A minibinder against a Pseudomonadota lipoprotein

The site on this Pseudomonadota lipoprotein posed a problem of mixed chemistry. Its strands displayed valine, methionine and several tyrosines, while the neighboring loops offered a proline, a pair of glycines and a tryptophan, with arginines close by. A binder had to cover the nonpolar surface without leaving the charges and backbone groups short of partners. The structures and binding changes described here were all computed, not measured in the lab.

Target sequence: MKKITKILIVTVSLMASCSSMADWKPYKTVTLEGHLNTIPGGRVFTETTVASGVYRFRIDPDSVGIDYAAGQAGNTRSKSAALMVYDRTSTADKTAAVSYYGLNGDGLQASAIIHAFPQTGGFGLYLQDWQRTDNSGTVNVIIEKWQD

Starting binder, 83 residues: REVLFKSDDGSVEVVKEGDEVIVYVRAEEPVNDPAMIRMRKNAMLIAIRNLLPRRGLNPNDYEVIEFKKLGPSELRLRLRRIQ

This is the structural model for those sequences.
Amino acid sequence: MKKITKILIVTVSLMASCSSMADWKPYKTVTLEGHLNTIPGGRVFTETTVASGVYRFRIDPDSVGIDYAAGQAGNTRSKSAALMVYDRTSTADKTAAVSYYGLNGDGLQASAIIHAFPQTGGFGLYLQDWQRTDNSGTVNVIIEKWQD
Amino acid sequence: REVLFKSDDGSVEVVKEGDEVIVYVRAEEPVNDPAMIRMRKNAMLIAIRNLLPRRGLNPNDYEVIEFKKLGPSELRLRLRRIQ
């Protein structure tokens, strides 16, 4: 009984160790809609209690793209988004590092933003235009977390 | 009082009152997180810098004198002509 229990515990530990190989793991995919997610008037996709860790933000290259030009025919849609990240401290957001990034998924792009949250942090994903009502289409932002 | 811009859904309005330019925003969601409020202020500043030249005004002639949260979703940015 004791030897069998010992063997089972070791086996389970080894299997758990194998499953923890380092890689980028899916965290979230965020869809931004041209009308809904354009600020200053629209909505921002936000997370304010992001656990510490290393995260990668990139545009899904298969995104439809945002049309800012009221459906002008035959044009290329924008596959870009704005990202704001900040590190939250226990005292106040006013001391947090705030960084603004452009995410670009067009062409030979594949620009990605990697941000390390040393403690609980937050981010916002959004589009920017002064007139949001004639915007259409979507952009997908793929967020991954580094797991080791 | 001159309306320089009003978005079709009423979420953004820019007015000129004498030597002041005032930006009003009613966001479609509450804006309570200080970092998100800061992000909205940045968006309002970008919007006004793009709008003023279209109205024959130089954005470099104006300075921010107020940014205020008027309500859960309501923000005001006030600029005044530099003397």

At the start, the binder's first helix laid A35, M36, M39 and N42 across a target patch that included V44, M84, Y86, Y100 and Y126. Binder E28 and R40 hydrogen bonded to the backbone of the target's P40–G42 loop, while binder F5, D8 and D9 met the target's W130–T133 stretch. Each round altered the baseline, meaning the best design so far, and was judged against it.

In round 1, making E28D/R40F raised predicted binding. The shorter D28 kept the backbone hydrogen bond to target G41 and the salt bridge to target R43, lost the bridge to target R132, and added a backbone hydrogen bond with R43. F40 exchanged the arginine's hydrogen bonds for packing against target I39, P40 and V44. A ring probably suited that nonpolar corner, though either substitution could have supplied the gain. Both entered the baseline.

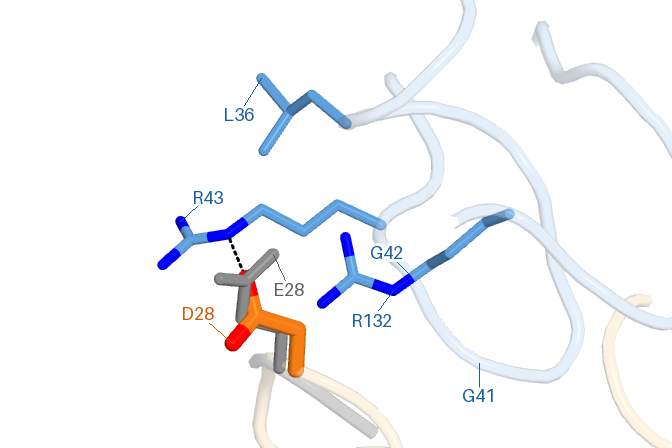
E28D beside target G41, G42, R43 and R132, with the old side chain gray, the new one orange and target residues blue. Here and below, any dashes link polar atoms that lie close in one sampled model; the text follows the consensus of the predictions, so the two can differ.

Round 2 tested D28E/A43P, and the verdict was a large predicted loss. E28 recovered the salt bridge to target R132 but gave up the backbone bond with target R43. Binder P43 touched target I39 and Q128, where alanine had touched I39 and P40. Proline lacks the amide hydrogen a helix needs, so it may have strained the main binding helix.

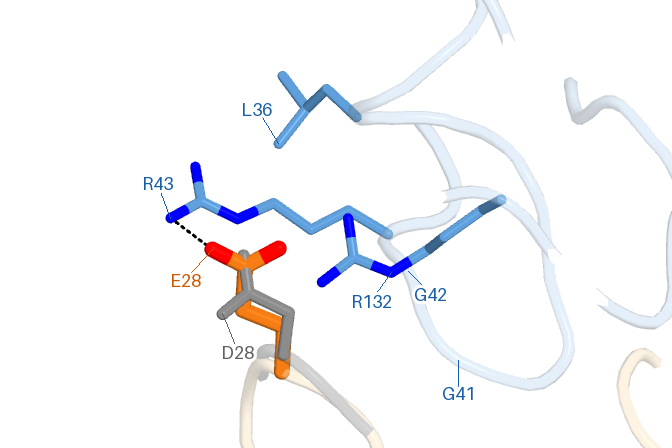
D28E beside target G41, G42, R43 and R132.

For D28P/N42H, in round 3, the predicted effect on binding was unfavorable. P28 still lay against target G42 and R43, but without the aspartate's hydrogen bonds or salt bridge. Binder H42 met target Y100 as asparagine had. The missing polar bonds seemed the likelier cause, even though binder E29 picked up a salt bridge to target R43.

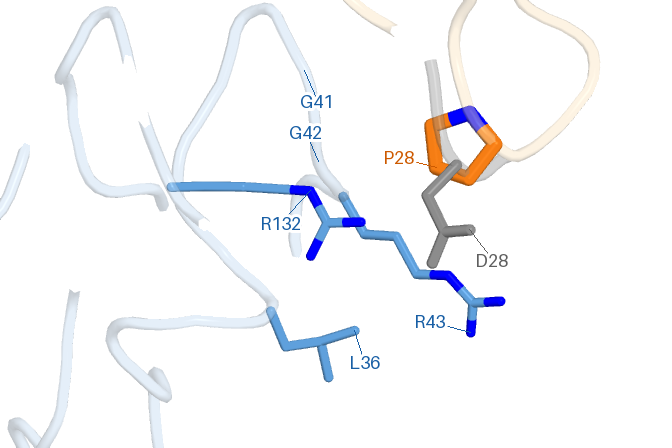
D28P with target G41, G42 and R43.

With D28Q/L51F in round 4, modelled binding went down. Q28 kept a backbone bond with target R43 but lost both that salt bridge and the backbone pairing with target G41. Binder F51 rested on target W130, like the leucine before it. A longer, neutral side chain at binder position 28 may have fitted the glycine loop less well.

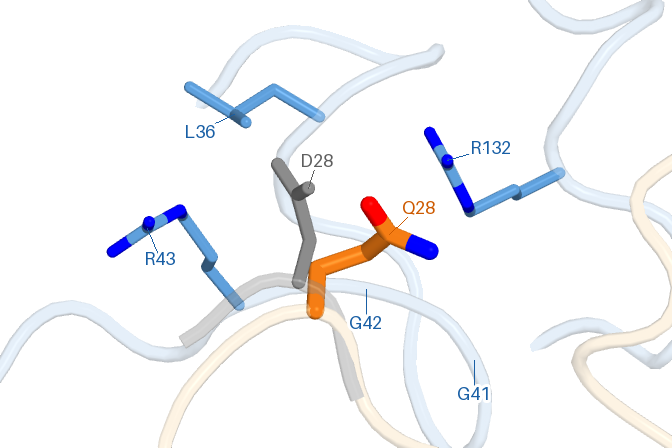
D28Q with target G41, G42, R43 and R132.

Round 5 tried E29M/A47G, and the computed verdict was a gain. Binder E29 had hydrogen bonded to the backbone of target V44, whereas M29 packed against V44 as well as target R43. G47 largely withdrew from target W130, and binder D28 lost its salt bridge. Methionine plausibly suited the valine and the arginine's aliphatic stem, but its contribution was not isolated. Both substitutions were carried forward.

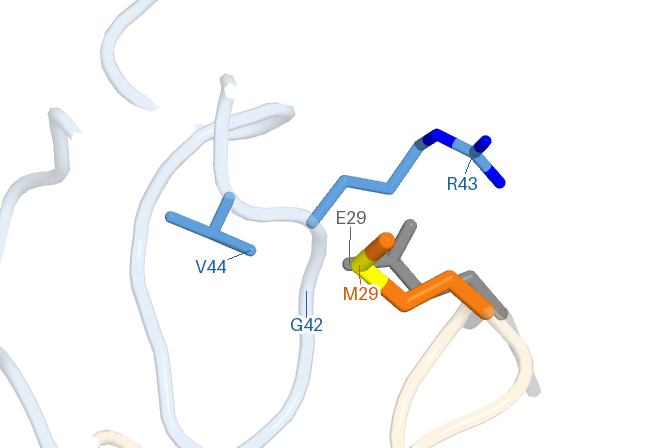
E29M against target G42, R43 and V44.

The predicted effect of D9F/A35V, in round 6, was strongly unfavorable. In the baseline, D9 had paired with target R132 and touched T133, and A35 had sat on target Y86. The variant could not be placed reliably, so its contacts were unknown. Replacing a charge partner with a bulky nonpolar ring was one possible cause.

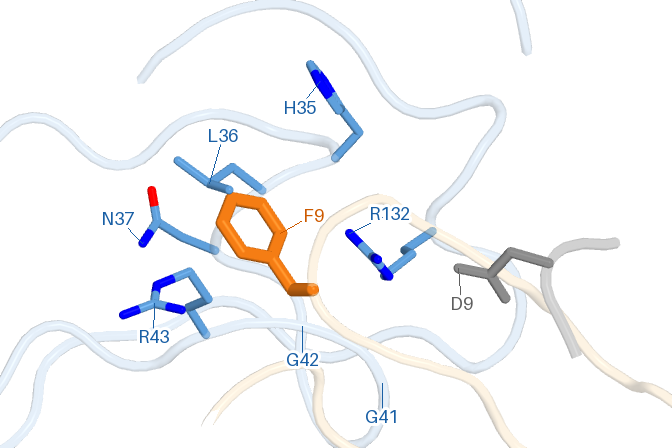
D9F, laid onto the earlier design's pose, near target L36, R43 and R132.

When round 7 introduced F5V/D28N, predicted binding fell sharply, and no dependable bound arrangement emerged. F5 had packed against target W130, and D28 had made backbone bonds along target G41, G42 and R43. The pair removed an aromatic ring and a negative charge together, and either might have mattered.

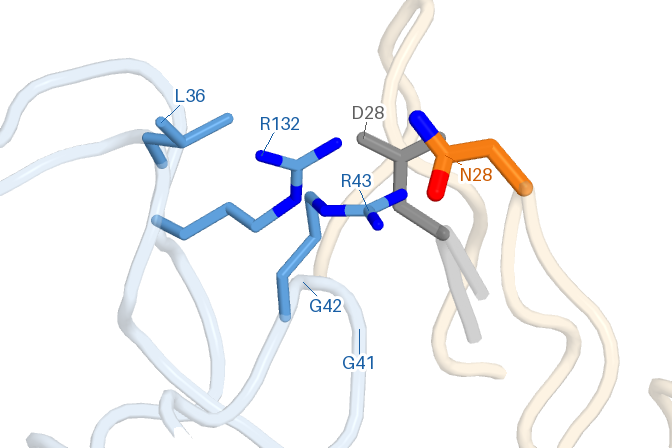
D28N, superimposed on the earlier design's pose, beside target G41, G42 and R43.

Round 8 brought V23F/M39Y and a verdict of heavy predicted loss. F23 kept the valine's contact with target W130. Y39 gained hydrogen bonds to target T46 and the backbone of F123 and G124, but lost the methionine's contact with target Y126, and binder R38 lost its backbone bond with target Y100. The rigid ring may have shifted the helix at a cost the extra hydrogen bonds could not repay.

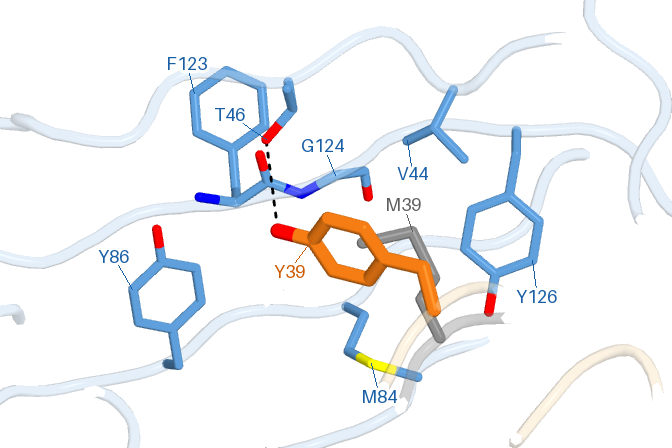
M39Y among target V44, T46, M84, F123, G124 and Y126.

For R38L/I46L, in round 9, the computed effect was essentially null. L38 gave up packing on target V98 but retained the backbone bond with target Y100, and binder residue 46 only grazed target Q128 in either form. The arginine's contact with V98 therefore looked dispensable. The baseline was left unchanged.

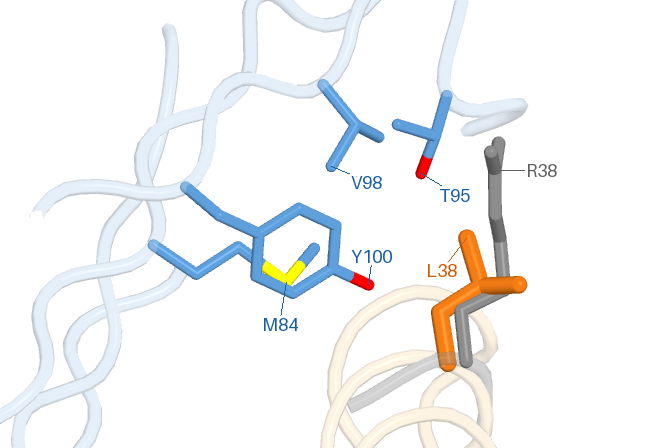
R38L near target V98 and Y100.

Making S7T/N42A in round 10 sent predicted binding far down. Binder S7 had only brushed target W130 and Q131, while N42 had packed on target Y100. With no trustworthy placement of the variant, there were no new contacts to explain the drop. Alanine may have been too short for the tyrosine, or threonine may have disturbed the binder's loop.

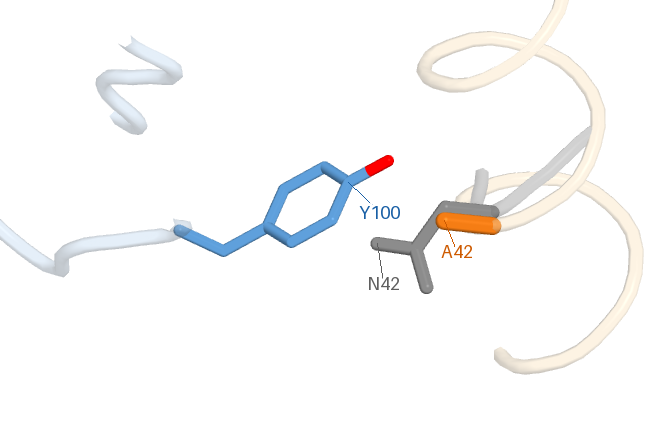
N42A, laid onto the earlier design's pose, beside target Y100.

Round 11 tested D9P/G47Y, which came out as a large predicted loss. Y47 packed on target W130 and hydrogen bonded to its backbone. P9, however, lost the salt bridge to target R132, and neighboring binder D8 lost hydrogen bonds to target Q131 and T133, though it gained a backbone bond with the latter. Disruption of this acidic loop could have been responsible, as could crowding by the tyrosine.

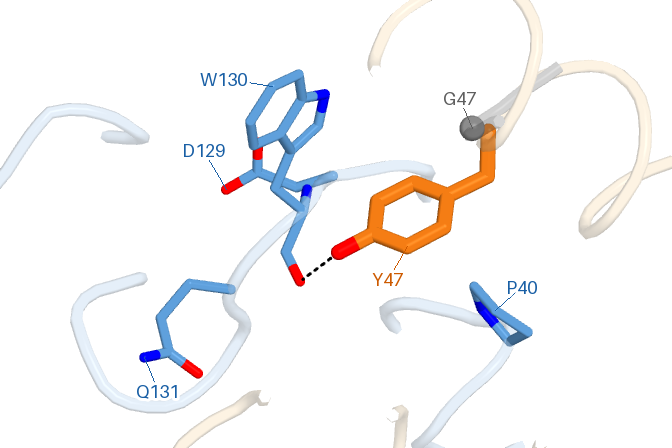
G47Y beside target P40, W130 and Q131.

The effect of M36V/N42R on predicted binding, in round 12, was favorable. M36 had made only glancing contact with target V44 and T46, whereas the compact V36 packed against V44. Binder R42 stayed on target Y100, where its long stem and flat cationic end could suit an aromatic ring better than asparagine did. The gain could not be divided between them, and both joined the baseline.

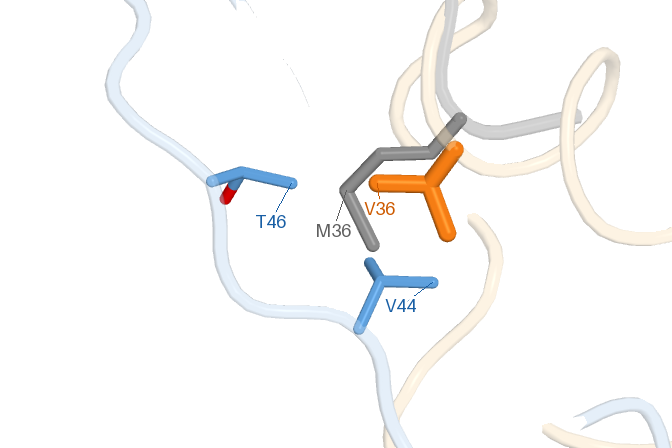
M36V against target V44 and T46.

With R26K/A35H in round 13, predicted binding stayed about where it was. Binder residue 26 remained at the fringe of target P40 and G41, and H35 lay on target Y86 as alanine had. The contacts were essentially unchanged, and neither substitution was kept.

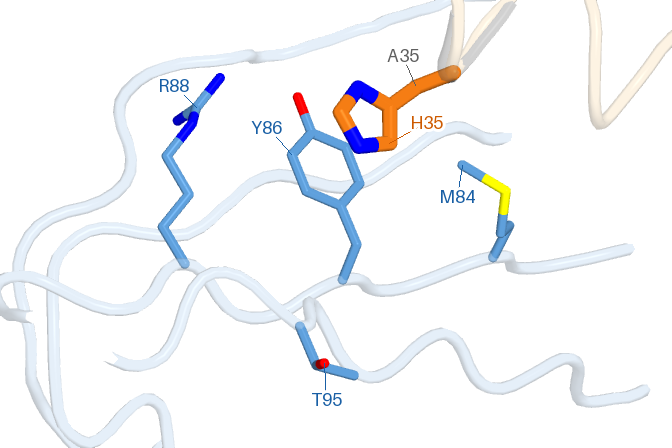
A35H near target M84, Y86 and R88.

Round 14 tried A27R/R42K, and the verdict was a large computed loss. R27 reached the backbone of target G42, but binder D28 lost its backbone pairing with target G41, and binder S11 lost its contact there too. K42 still touched target Y100. The new arginine may have unseated the glycine loop, although lysine could also have been a poorer partner for the tyrosine.

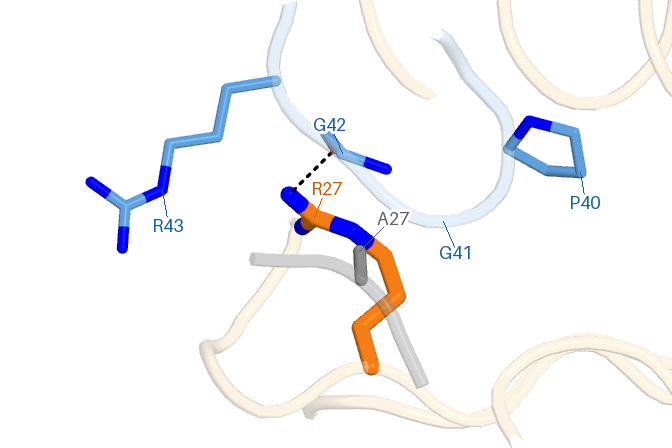
A27R beside target P40, G41, G42 and R43.

For A35L/M39V, in round 15, the modelled effect was unfavorable. L35 spread beyond target Y86 onto T46, M84, G122 and F123, while V39 kept three of the methionine's partners but no longer reached target G124. Binder M44 also left target P40. A short, branched residue at binder position 39 may have filled the patch poorly, or the leucine may have displaced the helix.

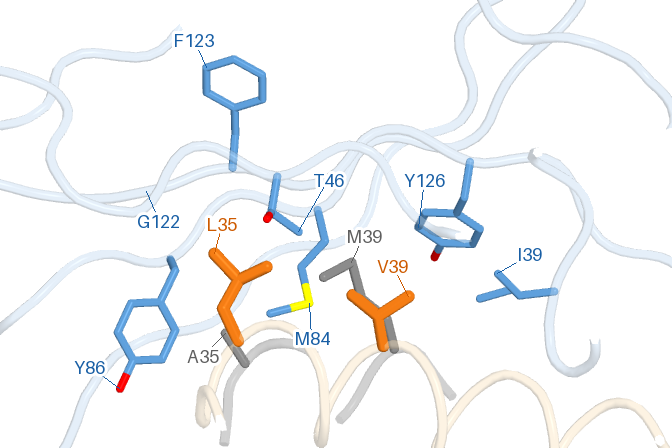
M39V and A35L among target T46, M84, Y86, G122, F123 and Y126.

When round 16 made D28E/F40R, predicted binding went down. E28 regained the salt bridge to target R132 but lost backbone bonds with target G42 and R43. R40 hydrogen bonded to the backbone of target P40 and G42 and stopped packing on the proline. This reversal of round 1 again suggested that a close fit around the loop was worth more than an extra salt bridge.

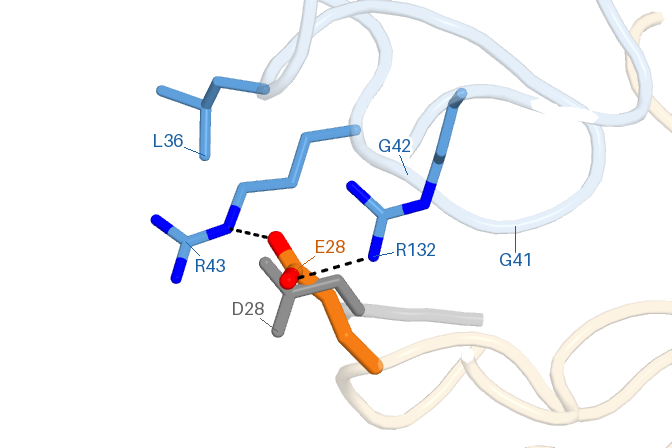
D28E with target L36, G41, G42, R43 and R132.

Round 17 tested V12T/F40Y, with a neutral predicted verdict. T12 kept the contact with target W130. Y40 preserved the ring's packing on target I39 and P40, adding contact with target V44 and a hydrogen bond to the backbone of target G42. Either aromatic residue apparently served, and the baseline retained V12 and F40.

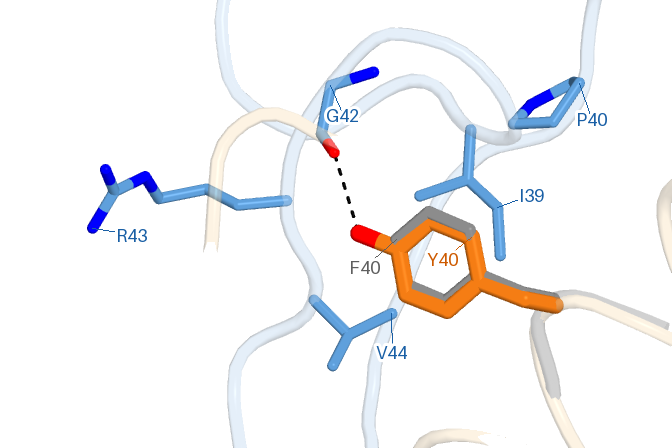
F40Y against target I39, P40, G42 and V44.

The predicted effect of F5A/M39F, in round 18, was strongly unfavorable. A5 scarcely reached target W130, against which the phenylalanine had packed. F39 kept all the methionine's partners and added target Y86, but binder V36 came off target V44. Uncovering the tryptophan and overfilling the strand patch were both plausible explanations.

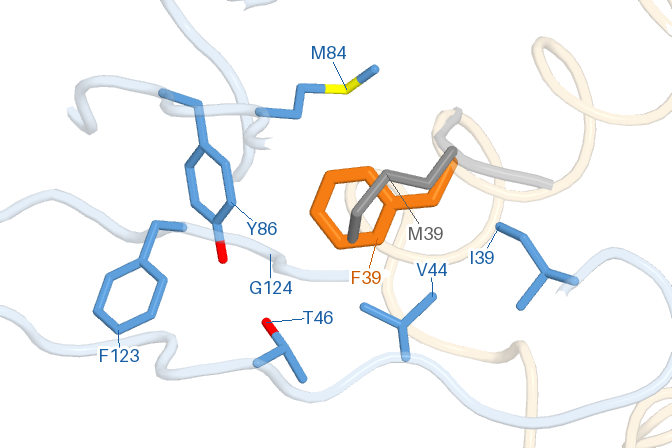
M39F among target V44, M84, Y86 and G124.

With M29G/P34A in round 19, predicted binding dropped steeply, and the variant's position on the target was uncertain. M29 had packed on target R43 and V44, whereas P34 had made no consistent contact. Glycine removed that packing side chain, and both substitutions may have loosened the binder's backbone where it entered the helix.

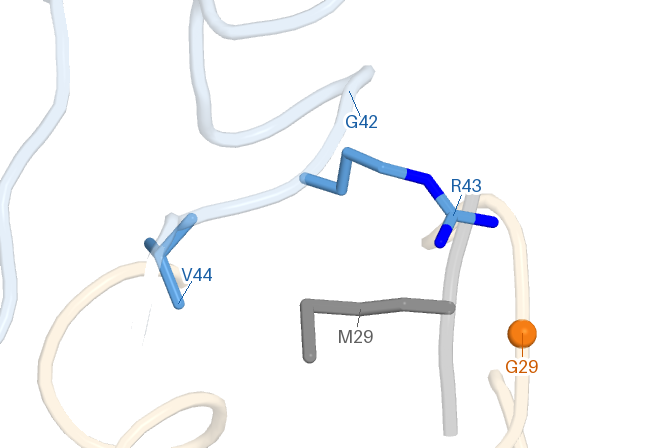
M29G, superimposed on the earlier design's pose, near target G42, R43 and V44.

The best design was the one from round 12, carrying E28D/E29M/M36V/R40F/N42R/A47G. It was predicted to bind far better than the start, with a confidently modelled interface.

Final binder sequence: REVLFKSDDGSVEVVKEGDEVIVYVRADMPVNDPAVIRMFKRAMLIGIRNLLPRRGLNPNDYEVIEFKKLGPSELRLRLRRIQ

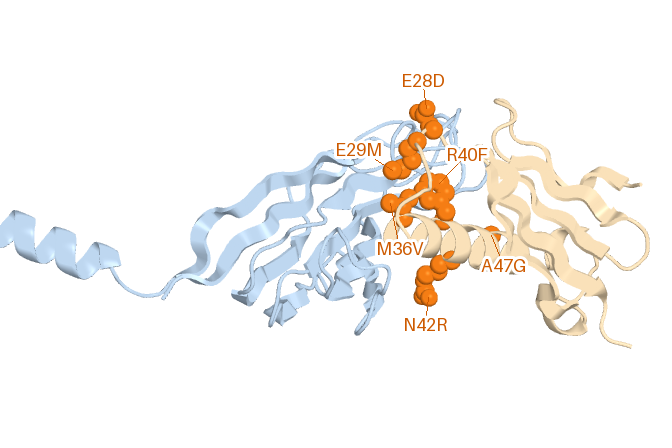
The whole final complex, with the target pale blue, the binder pale orange and side chains that differ from the start as orange spheres.

Because substitutions always came in pairs, the preferences of single positions remained inferences. On the binder's helix, the predictions favored a compact nonpolar residue at 36 against target V44, a flexible methionine at 39 across target V44, M84, G124 and Y126, phenylalanine or tyrosine at 40 over target I39 and P40, and arginine at 42 on target Y100. In the binder loop before the helix, they favored aspartate at 28, with backbone bonds along target G41–R43, and methionine at 29 against target R43 and V44. They also favored keeping binder F5 on target W130, a small residue nearby at binder position 47, and the acidic binder pair D8 and D9 against target Q131–T133.

The substitutions tried at binder positions 12, 26, 38 and 46 appeared tolerated, as did histidine at 35. The predictions argued against binders with proline at 9, 28 or 43, a longer or neutral residue at 28, an aromatic ring or valine at 39, added bulk at 27, or trimmed side chains at 5, 29 or 42. New contacts generally did not help predicted binding when they came at the expense of the backbone pairing with target G41 or the existing seating of the helix.